# A minibinder for a cysteine-bearing strand of a YciI family protein

A lone cysteine, set among arginines on a β-strand, marks this site on the YciI family protein from Corynebacterium massiliense. A neighbouring helix completes the surface.

Target sequence, possibly one domain of the protein: MTYFVVSYSYRADNPRLDALLSQHDAYVRELASAGHIVAAGPLTDSAGGTLIIVKLPADTSAADTPAGVLELLADDPLIKAGVVTQRCVRRWEPAQL

Starting 86-residue minibinder: MIKITKEQLDKLILRLAAAYPHAEVTINPDKVKIKLSEDSPFLLIKKEANDFEVKVGPELAPGAKDKKGFKEFAKFVYESIKEIKQ

Backbone model:
């Protein structure tokens, strides 16, 4: 498995944000039930945003790359609505605890 | 200095993000950054009025120790843009 940490920031003043977050939650739950998302949820500090932990099969295709993550999340209601002011995709190696 | 459309930018992001599996990718409404490492070349794309300006360079990566890697990355980016614009 190849893991990625994805973070979103939002426009703080968007009145549609609560409704879009509910649609986002449904989107993320579908991807989690398909085995692509380990965990996801809001960042509850003053900066806010959301964190998404993505896992992809560690094969030789382009799918286990930042491009595969961008494609996996391309239909996220938050992205499609244009409320995301930054998204960052970083490769991550989880430690075994 | 190269300028591209939003559609071309989206294609370029995916092509580069697939080619460099260890890159850090950051996307904002007015800029995109694809960074290979602290000491390596990176792509910076900045929004202009109606298009996006593409800049490949070590100027934001001080101590550009990988000059061959910079040339190879820059060549790949510009060839990718050329193919996308066909």
């Amino acid at each position: 498995m190849t893991y990625f940490v994805v973070s979103y920031s939002y426009r703080a003043d968007n009145p549609r944000l609560d409704a879009l977050l509910s649609q986002h939650d449904a989107y993320v739950r579908e991807l989690a039930s398909a085995g692509h998302i380990v965990a996801a949820g809001p960042l509850t500090d003053s900066a806010g945003g959301t964190l998404i932990i993505v896992k992809l099969p560690a094969d030789t295709s382009a799918a286990d790359t930042p491009a595969g993550v961008l494609e996996l999340l391309a239909d996220d209601p938050l992205i499609k609505a244009g409320v995301v002011t930054q998204r960052c995709v970083r490769r991550w190696e989880p430690a075994q605890l | 200095m190269i300028k591209i459309t939003k559609e071309q930018l989206d294609k370029l992001i995916l092509r580069l993000a697939a080619a460099y599996p260890h890159a850090e990718v950051t996307i904002n409404p007015d800029k995109v950054k694809i960074k290979l490492s602290e000491d390596s070349p990176f792509l910076l794309i900045k929004k202009e009025a109606n298009d996006f300006e593409v800049k490949v360079g070590p100027e934001l990566a001080p101590g550009a120790k990988d000059k061959k890697g910079f040339k190879e990355f820059a060549k790949f980016v510009y060839e990718s843009i050329k193919e996308i614009k066909q």

All structures here were modelled, and every verdict on binding came from a predicted interface rather than an experiment.

At the start, the binder's second strand ran along target residues Thr85 to Arg91, with backbone hydrogen bonds from Val25 to the target's Val89 and from Ile27 to its Arg87. Leu14 and Ala17, on the binder's first helix, rested against the target helix carrying Pro66, Ala67, Leu70 and Glu71. Each mutant was compared with the parent sequence, meaning the best design up to that point. All replacements were in the binder.

## The loop beside the target's Arg91, and positions off the interface

His22→Lys was predicted to bind about as well as the parent sequence, which stayed in place. Lysine lay against the target's Arg91 as histidine had in this loop, although neighbouring Pro21 lost its backbone hydrogen bond to that arginine.

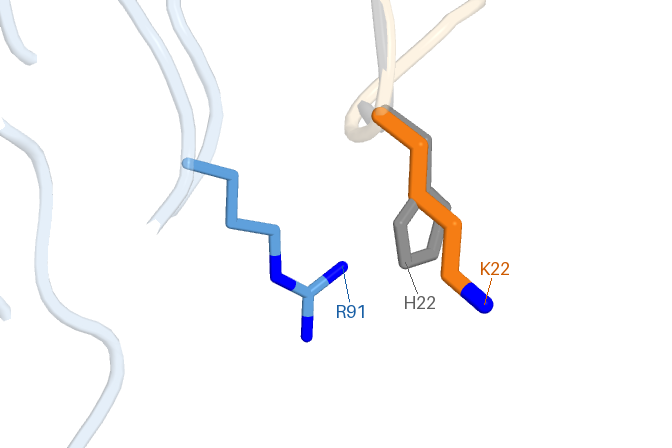
His22→Lys beside target Arg91, with the old side chain in gray, the new one in orange and the target in blue. These views use one predicted model apiece and draw its polar contacts as dashes; the text goes by what most predictions agree on, which may be fewer bonds.

Met1→Gly was predicted to bind better and became the parent sequence. Neither N-terminal residue made steady contact with the target. Elsewhere, binder His22 gained a hydrogen bond to the target's Arg91, and Glu24 a salt bridge with its Arg90. Those could account for the gain, but how the terminus would encourage them was unclear.

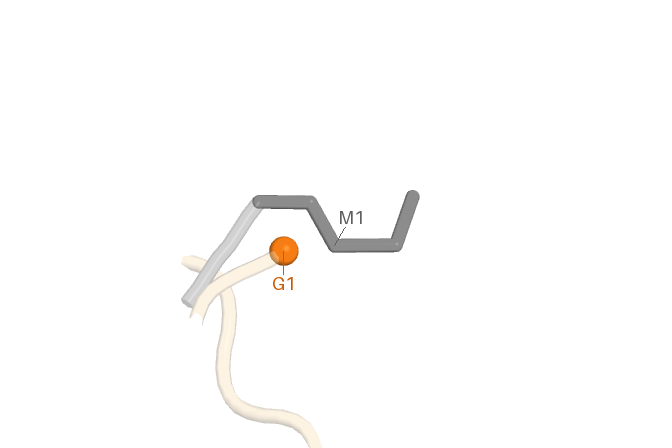
Met1→Gly, with the old binder laid onto the new pose and no target residue near enough to draw.

Combining His22→Lys with Gly57→Leu gave a mutant predicted to bind worse, and it was set aside. Lysine only grazed the target's Arg91, and the hydrogen bonds to it from both His22 and Pro21 disappeared. Position 57, on the binder's fifth strand, had no steady target contact before or after, so any effect of the leucine was presumably indirect.

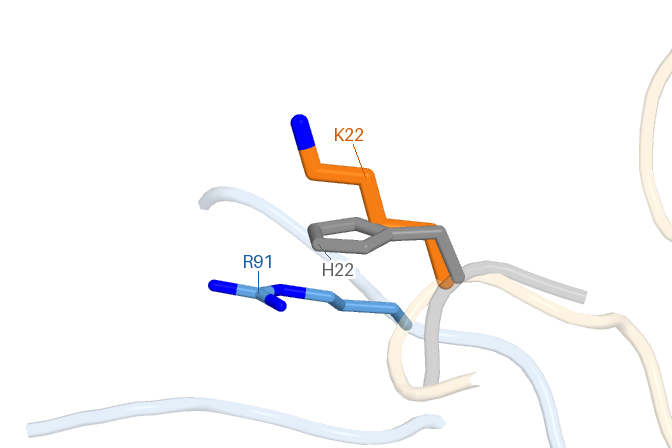
His22→Lys from the mutant with Gly57→Leu, shown with target Arg91.

His22→Lys together with Phe52→Asp was predicted to bind better, and both were carried into the parent sequence. Lysine stayed against the target's Arg91 but traded a hydrogen bond for a close approach of like charges. Loop position 52 had no steady target contact as either residue. The contacts did not explain the gain, and since Asp52 was never tried alone, neither replacement could be credited.

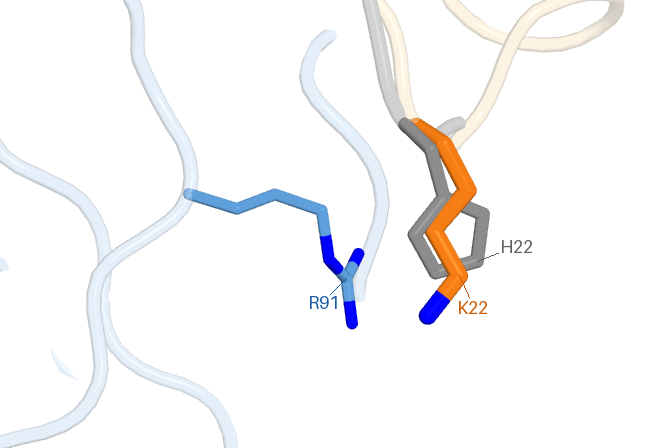
His22→Lys from the mutant with Phe52→Asp, shown with target Arg91.

## The helix contact and the paired strand

The mutant carrying Leu14→Phe and Ala17→Leu was predicted to bind far worse and was dropped. The complex could no longer be modelled reliably. Leu14 had lain against the target's Ala67, Leu70 and Glu71, and Ala17 against its Pro66 and Ala67. Added bulk may have held the helices apart, though either replacement could have been responsible.

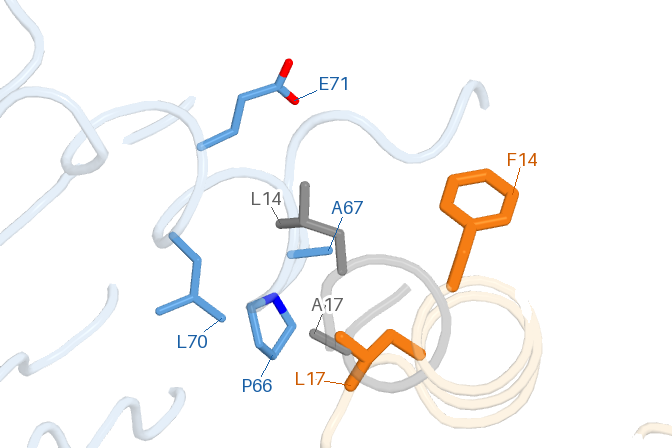
Leu14→Phe and Ala17→Leu with target Pro66, Ala67, Leu70 and Glu71.

Predicted binding was worse with Glu24→Arg, so glutamate stayed. From the binder's second strand, arginine still reached the target's Cys88 and Arg90, but the salt bridge with Arg90 became a meeting of positive charges. Repulsion in place of attraction was the likely cost.

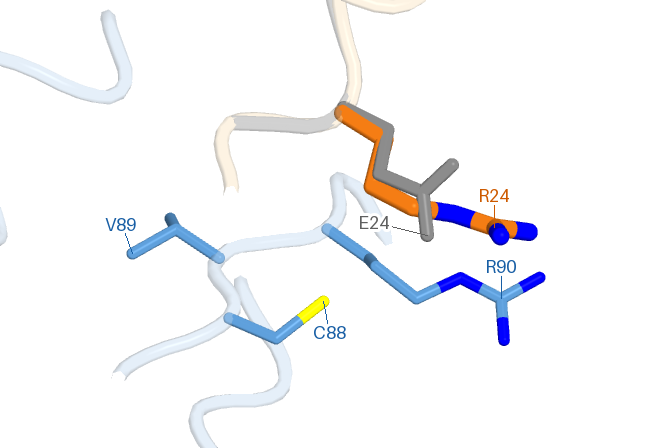
Glu24→Arg with target Cys88, Val89 and Arg90.

Ala17→Lys with Thr26→Asp was predicted to bind far worse and was not kept. No dependable placement emerged. A long, charged side chain had replaced the methyl group facing the target's Pro66 and Ala67, while the threonine against its Gln86 had given way to a residue less suited to β-strands. Either could have upset the fit.

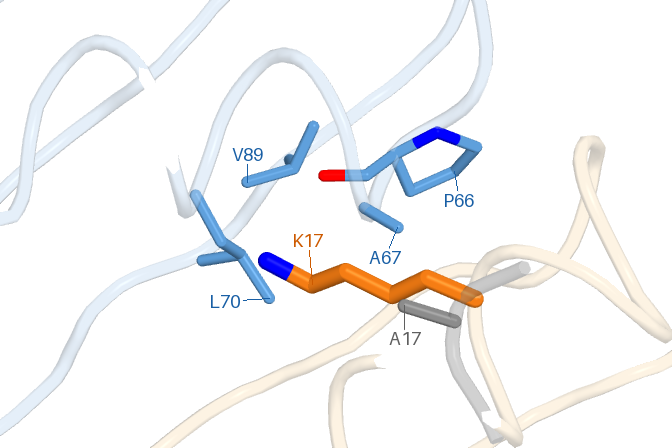
Ala17→Lys, with the mutant laid onto the earlier pose, near target Pro66, Ala67, Leu70 and Val89.

Ile13→Trp was also rejected, being predicted to bind far worse. This residue of the binder's first helix had only brushed the target's Leu70, and tryptophan brushed its Arg87 instead. Pro21 lost its backbone hydrogen bond to target Arg91, suggesting that the large ring disturbed the binder's seating while adding little contact.

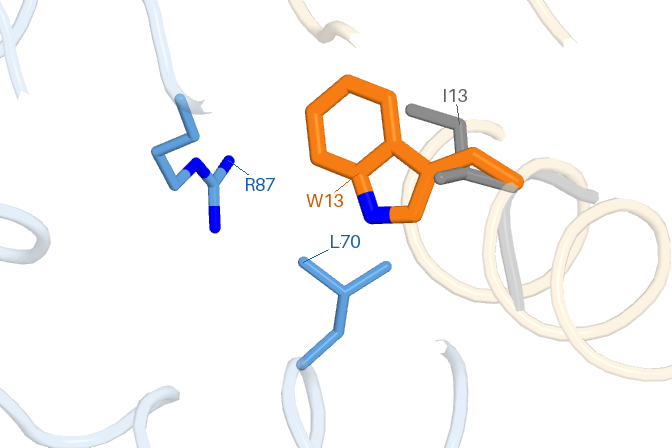
Ile13→Trp with target Leu70 and Arg87.

With Ile13→Phe and Ile27→Leu, predicted binding was much worse, and the parent sequence stood. Leucine preserved the strand residue's contacts with the target's Leu70 and Arg87, including the backbone hydrogen bond. Phenylalanine made no steady target contact, however, and binder Leu14 came away from Leu70, hinting at a shifted helix.

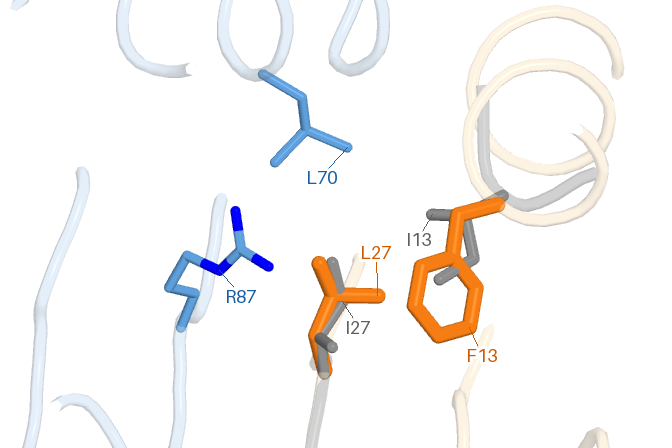
Ile13→Phe and Ile27→Leu with target Leu70 and Arg87.

Glu24→Asp was predicted to bind far worse and was discarded. Aspartate kept the charge and still touched the target's Arg90, but lost both the salt bridge and the contact with Cys88. Binder Leu14 also left target Ala67, and Lys22 left Arg91. Being one methylene shorter apparently mattered, so charge alone was not enough.

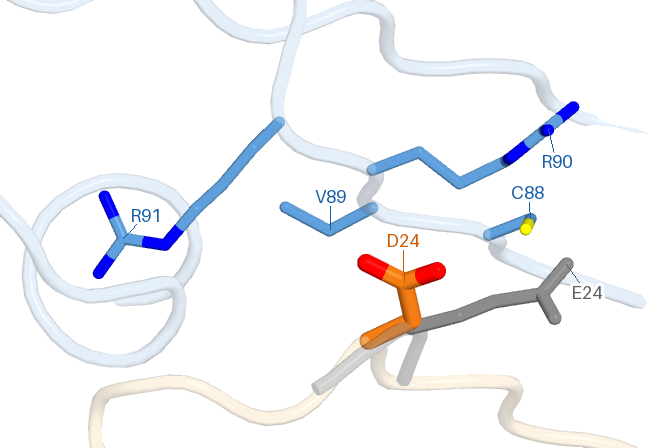
Glu24→Asp with target Cys88, Val89, Arg90 and Arg91.

Val25→Ser went no further, as it was predicted to bind much worse. The binder's position on the target became uncertain. Valine had touched the target's Pro66 while its backbone paired with Val89. Serine could in principle make the same backbone bonds, so the loss probably reflected valine's hydrophobic surface and preference for strands.

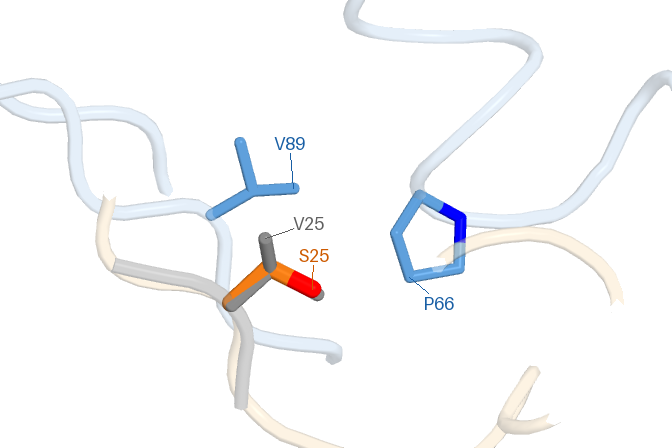
Val25→Ser with target Pro66 and Val89.

Ile13→Phe alone was predicted to bind far worse, and isoleucine remained. The ring made only glancing contact with the target's Leu70 and Arg87, and binder Glu24 lost its salt bridge with Arg90. Phenylalanine was therefore enough for a large drop without Ile27→Leu. As with tryptophan, an aromatic ring seemed to unsettle contacts elsewhere.

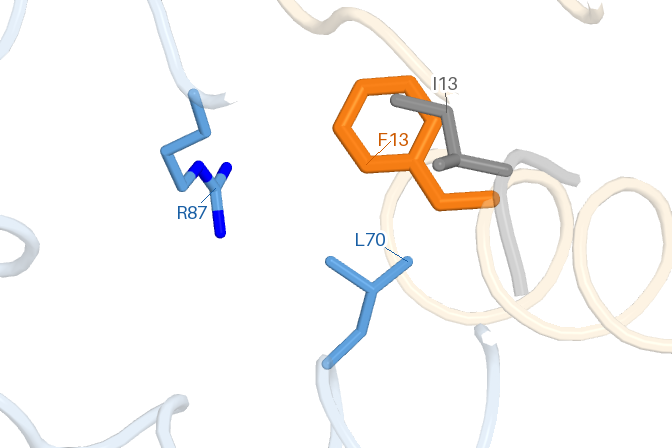
Ile13→Phe with target Leu70 and Arg87.

## From the Arg91 loop along the strand and back to the helix

Lys22→Gly was predicted to bind worse and was not adopted. It relieved the like-charge approach to the target's Arg91, but also removed steady contact at this position, and Pro21 lost its hydrogen bond to that arginine. A side chain here, whether histidine or lysine, may help by covering Arg91 or steadying the loop.

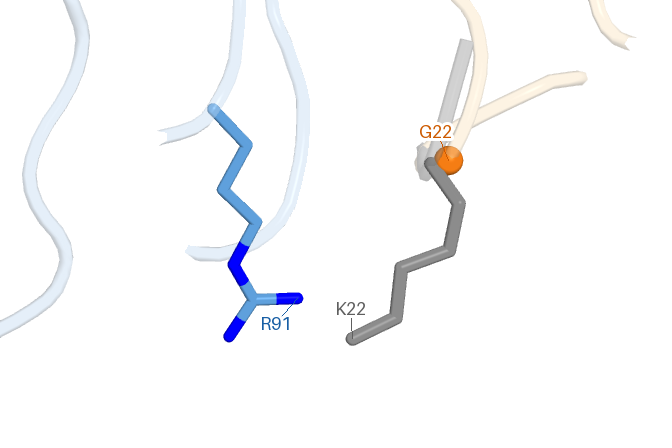
Lys22→Gly with target Arg91.

The double mutant Pro21→Gln and Glu24→Met was predicted to bind far worse and was abandoned. It yielded no trustworthy complex. Proline had rested on the target's Thr65, with its backbone bonded to Arg91, and glutamine may have loosened that loop. Methionine could not replace the salt bridge with target Arg90. Their separate contributions were unknown.

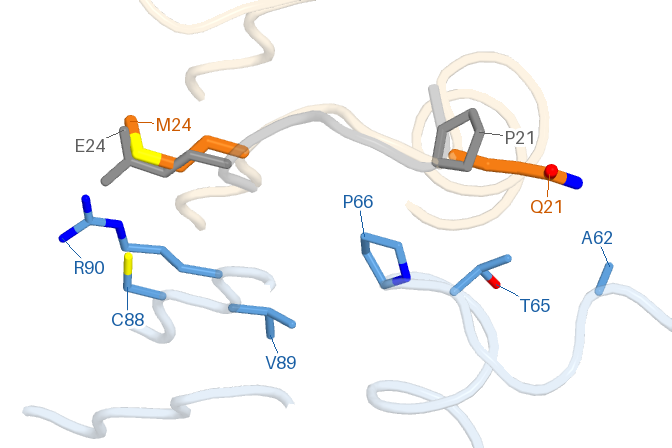
Pro21→Gln and Glu24→Met with target Thr65, Pro66, Cys88 and Arg90.

For Ala17→Ile with Asn28→Arg, the prediction was again far worse binding, leaving the parent sequence unchanged. The binder could not be placed with confidence. Isoleucine brought branched bulk toward the target's Pro66 and Ala67, while arginine displaced a strand asparagine that had hydrogen-bonded to its Gln86. Crowding at position 17 would fit all the larger residues tried there, but each came with another replacement.

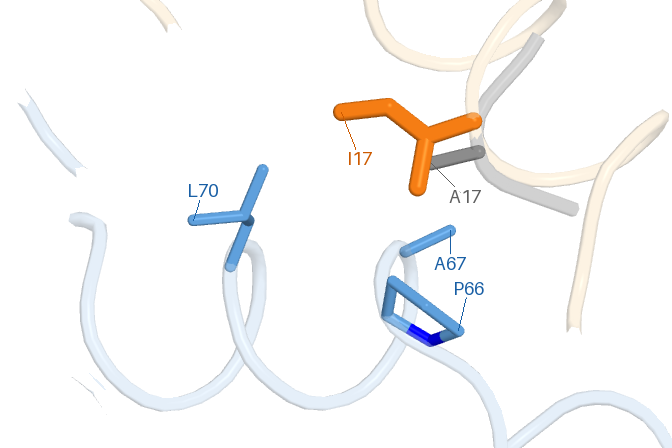
Ala17→Ile with target Pro66, Ala67 and Leu70.

Leu14→Ile plus Ile27→Gly was predicted to bind much worse and was dropped. No reliable arrangement remained to inspect. Both original side chains had met the target's Leu70, one from the helix and one from the strand. Reshaping the first and removing the second may have dismantled that hydrophobic cluster, and glycine also tends to destabilise strands.

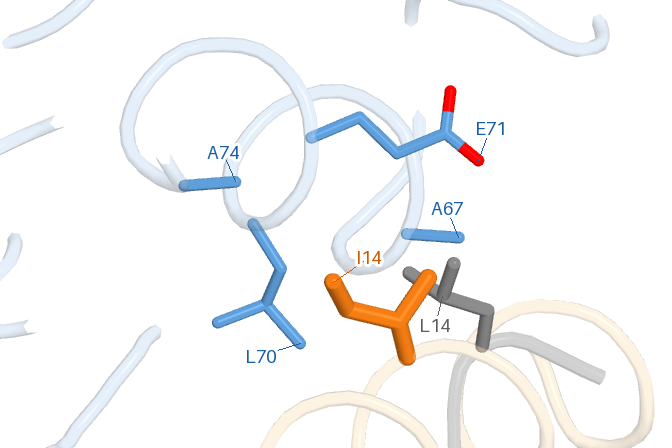
Leu14→Ile with target Ala67, Leu70, Glu71 and Ala74.

Glu24→Tyr was predicted to bind far worse, so it was not retained. The ring lay against the target's Cys88 and Arg90 but offered no salt bridge, and binder Thr26 shifted from target Gln86 to Cys88. Since arginine had cost less despite its opposing charge, shape probably mattered here as well as charge.

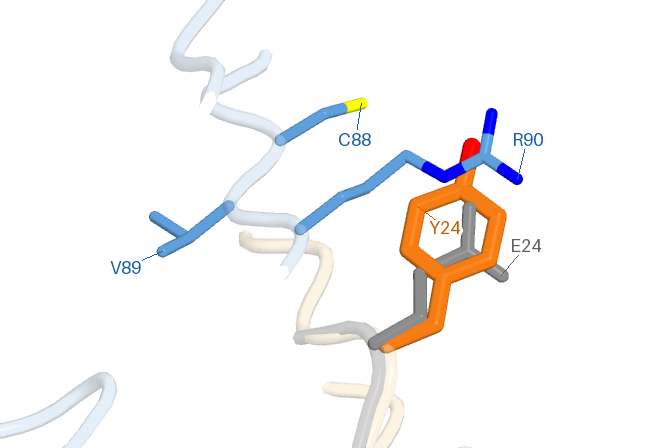
Glu24→Tyr with target Cys88, Val89 and Arg90.

Ala18→Gly left predicted binding about the same, and alanine was kept. Both residues, on the binder's first helix, merely skimmed the target's Thr65 and Ala67, so the methyl group seemed to contribute little.

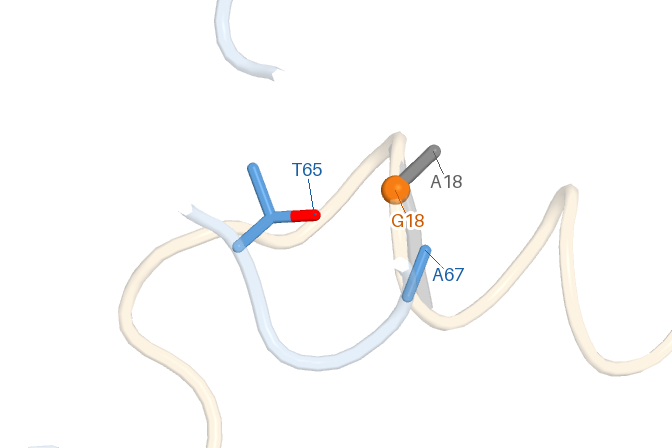
Ala18→Gly with target Thr65 and Ala67.

## The whole interface

The best design overall carried Met1→Gly, His22→Lys and Phe52→Asp. It was predicted to bind far better than the starting minibinder, with a confidently modelled interface.

Final sequence: GIKITKEQLDKLILRLAAAYPKAEVTINPDKVKIKLSEDSPFLLIKKEANDDEVKVGPELAPGAKDKKGFKEFAKFVYESIKEIKQ

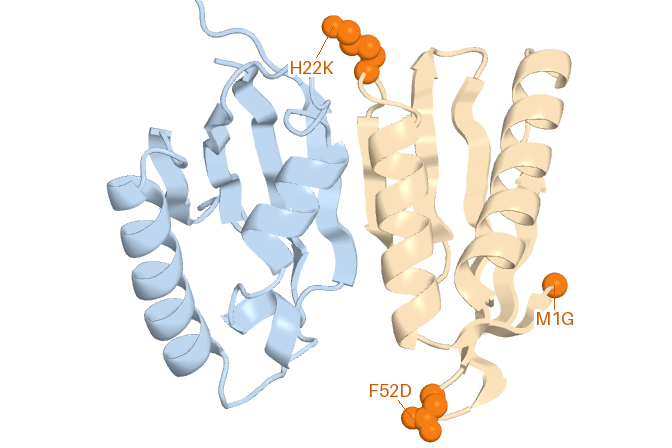
The final complex, with the target in pale blue, the binder in pale orange and side chains that differ from the start as orange spheres.

The predictions favored a binder strand paired with the target's Arg87 and Val89. The clearest needs were a hydrophobic, strand-forming valine at binder position 25, against target Pro66, and glutamate at 24, long enough to lie on Cys88 and form a salt bridge with Arg90.

Around the target's helix, they favored keeping aliphatic Leu14 and Ile27 on Leu70 and a small Ala17 against Pro66 and Ala67. Binder Pro21 near target Thr65, and polar Thr26 and Asn28 beside Gln86, completed the interface. All of these were changed only in pairs, so their individual importance remained uncertain. At position 22, histidine or lysine could sit against the target's Arg91.

The replacements to avoid, by these predictions, were aromatic rings at binder position 13, glycine at 22, serine at 25, a shorter, aromatic or positive side chain at 24, and probably extra bulk at 17.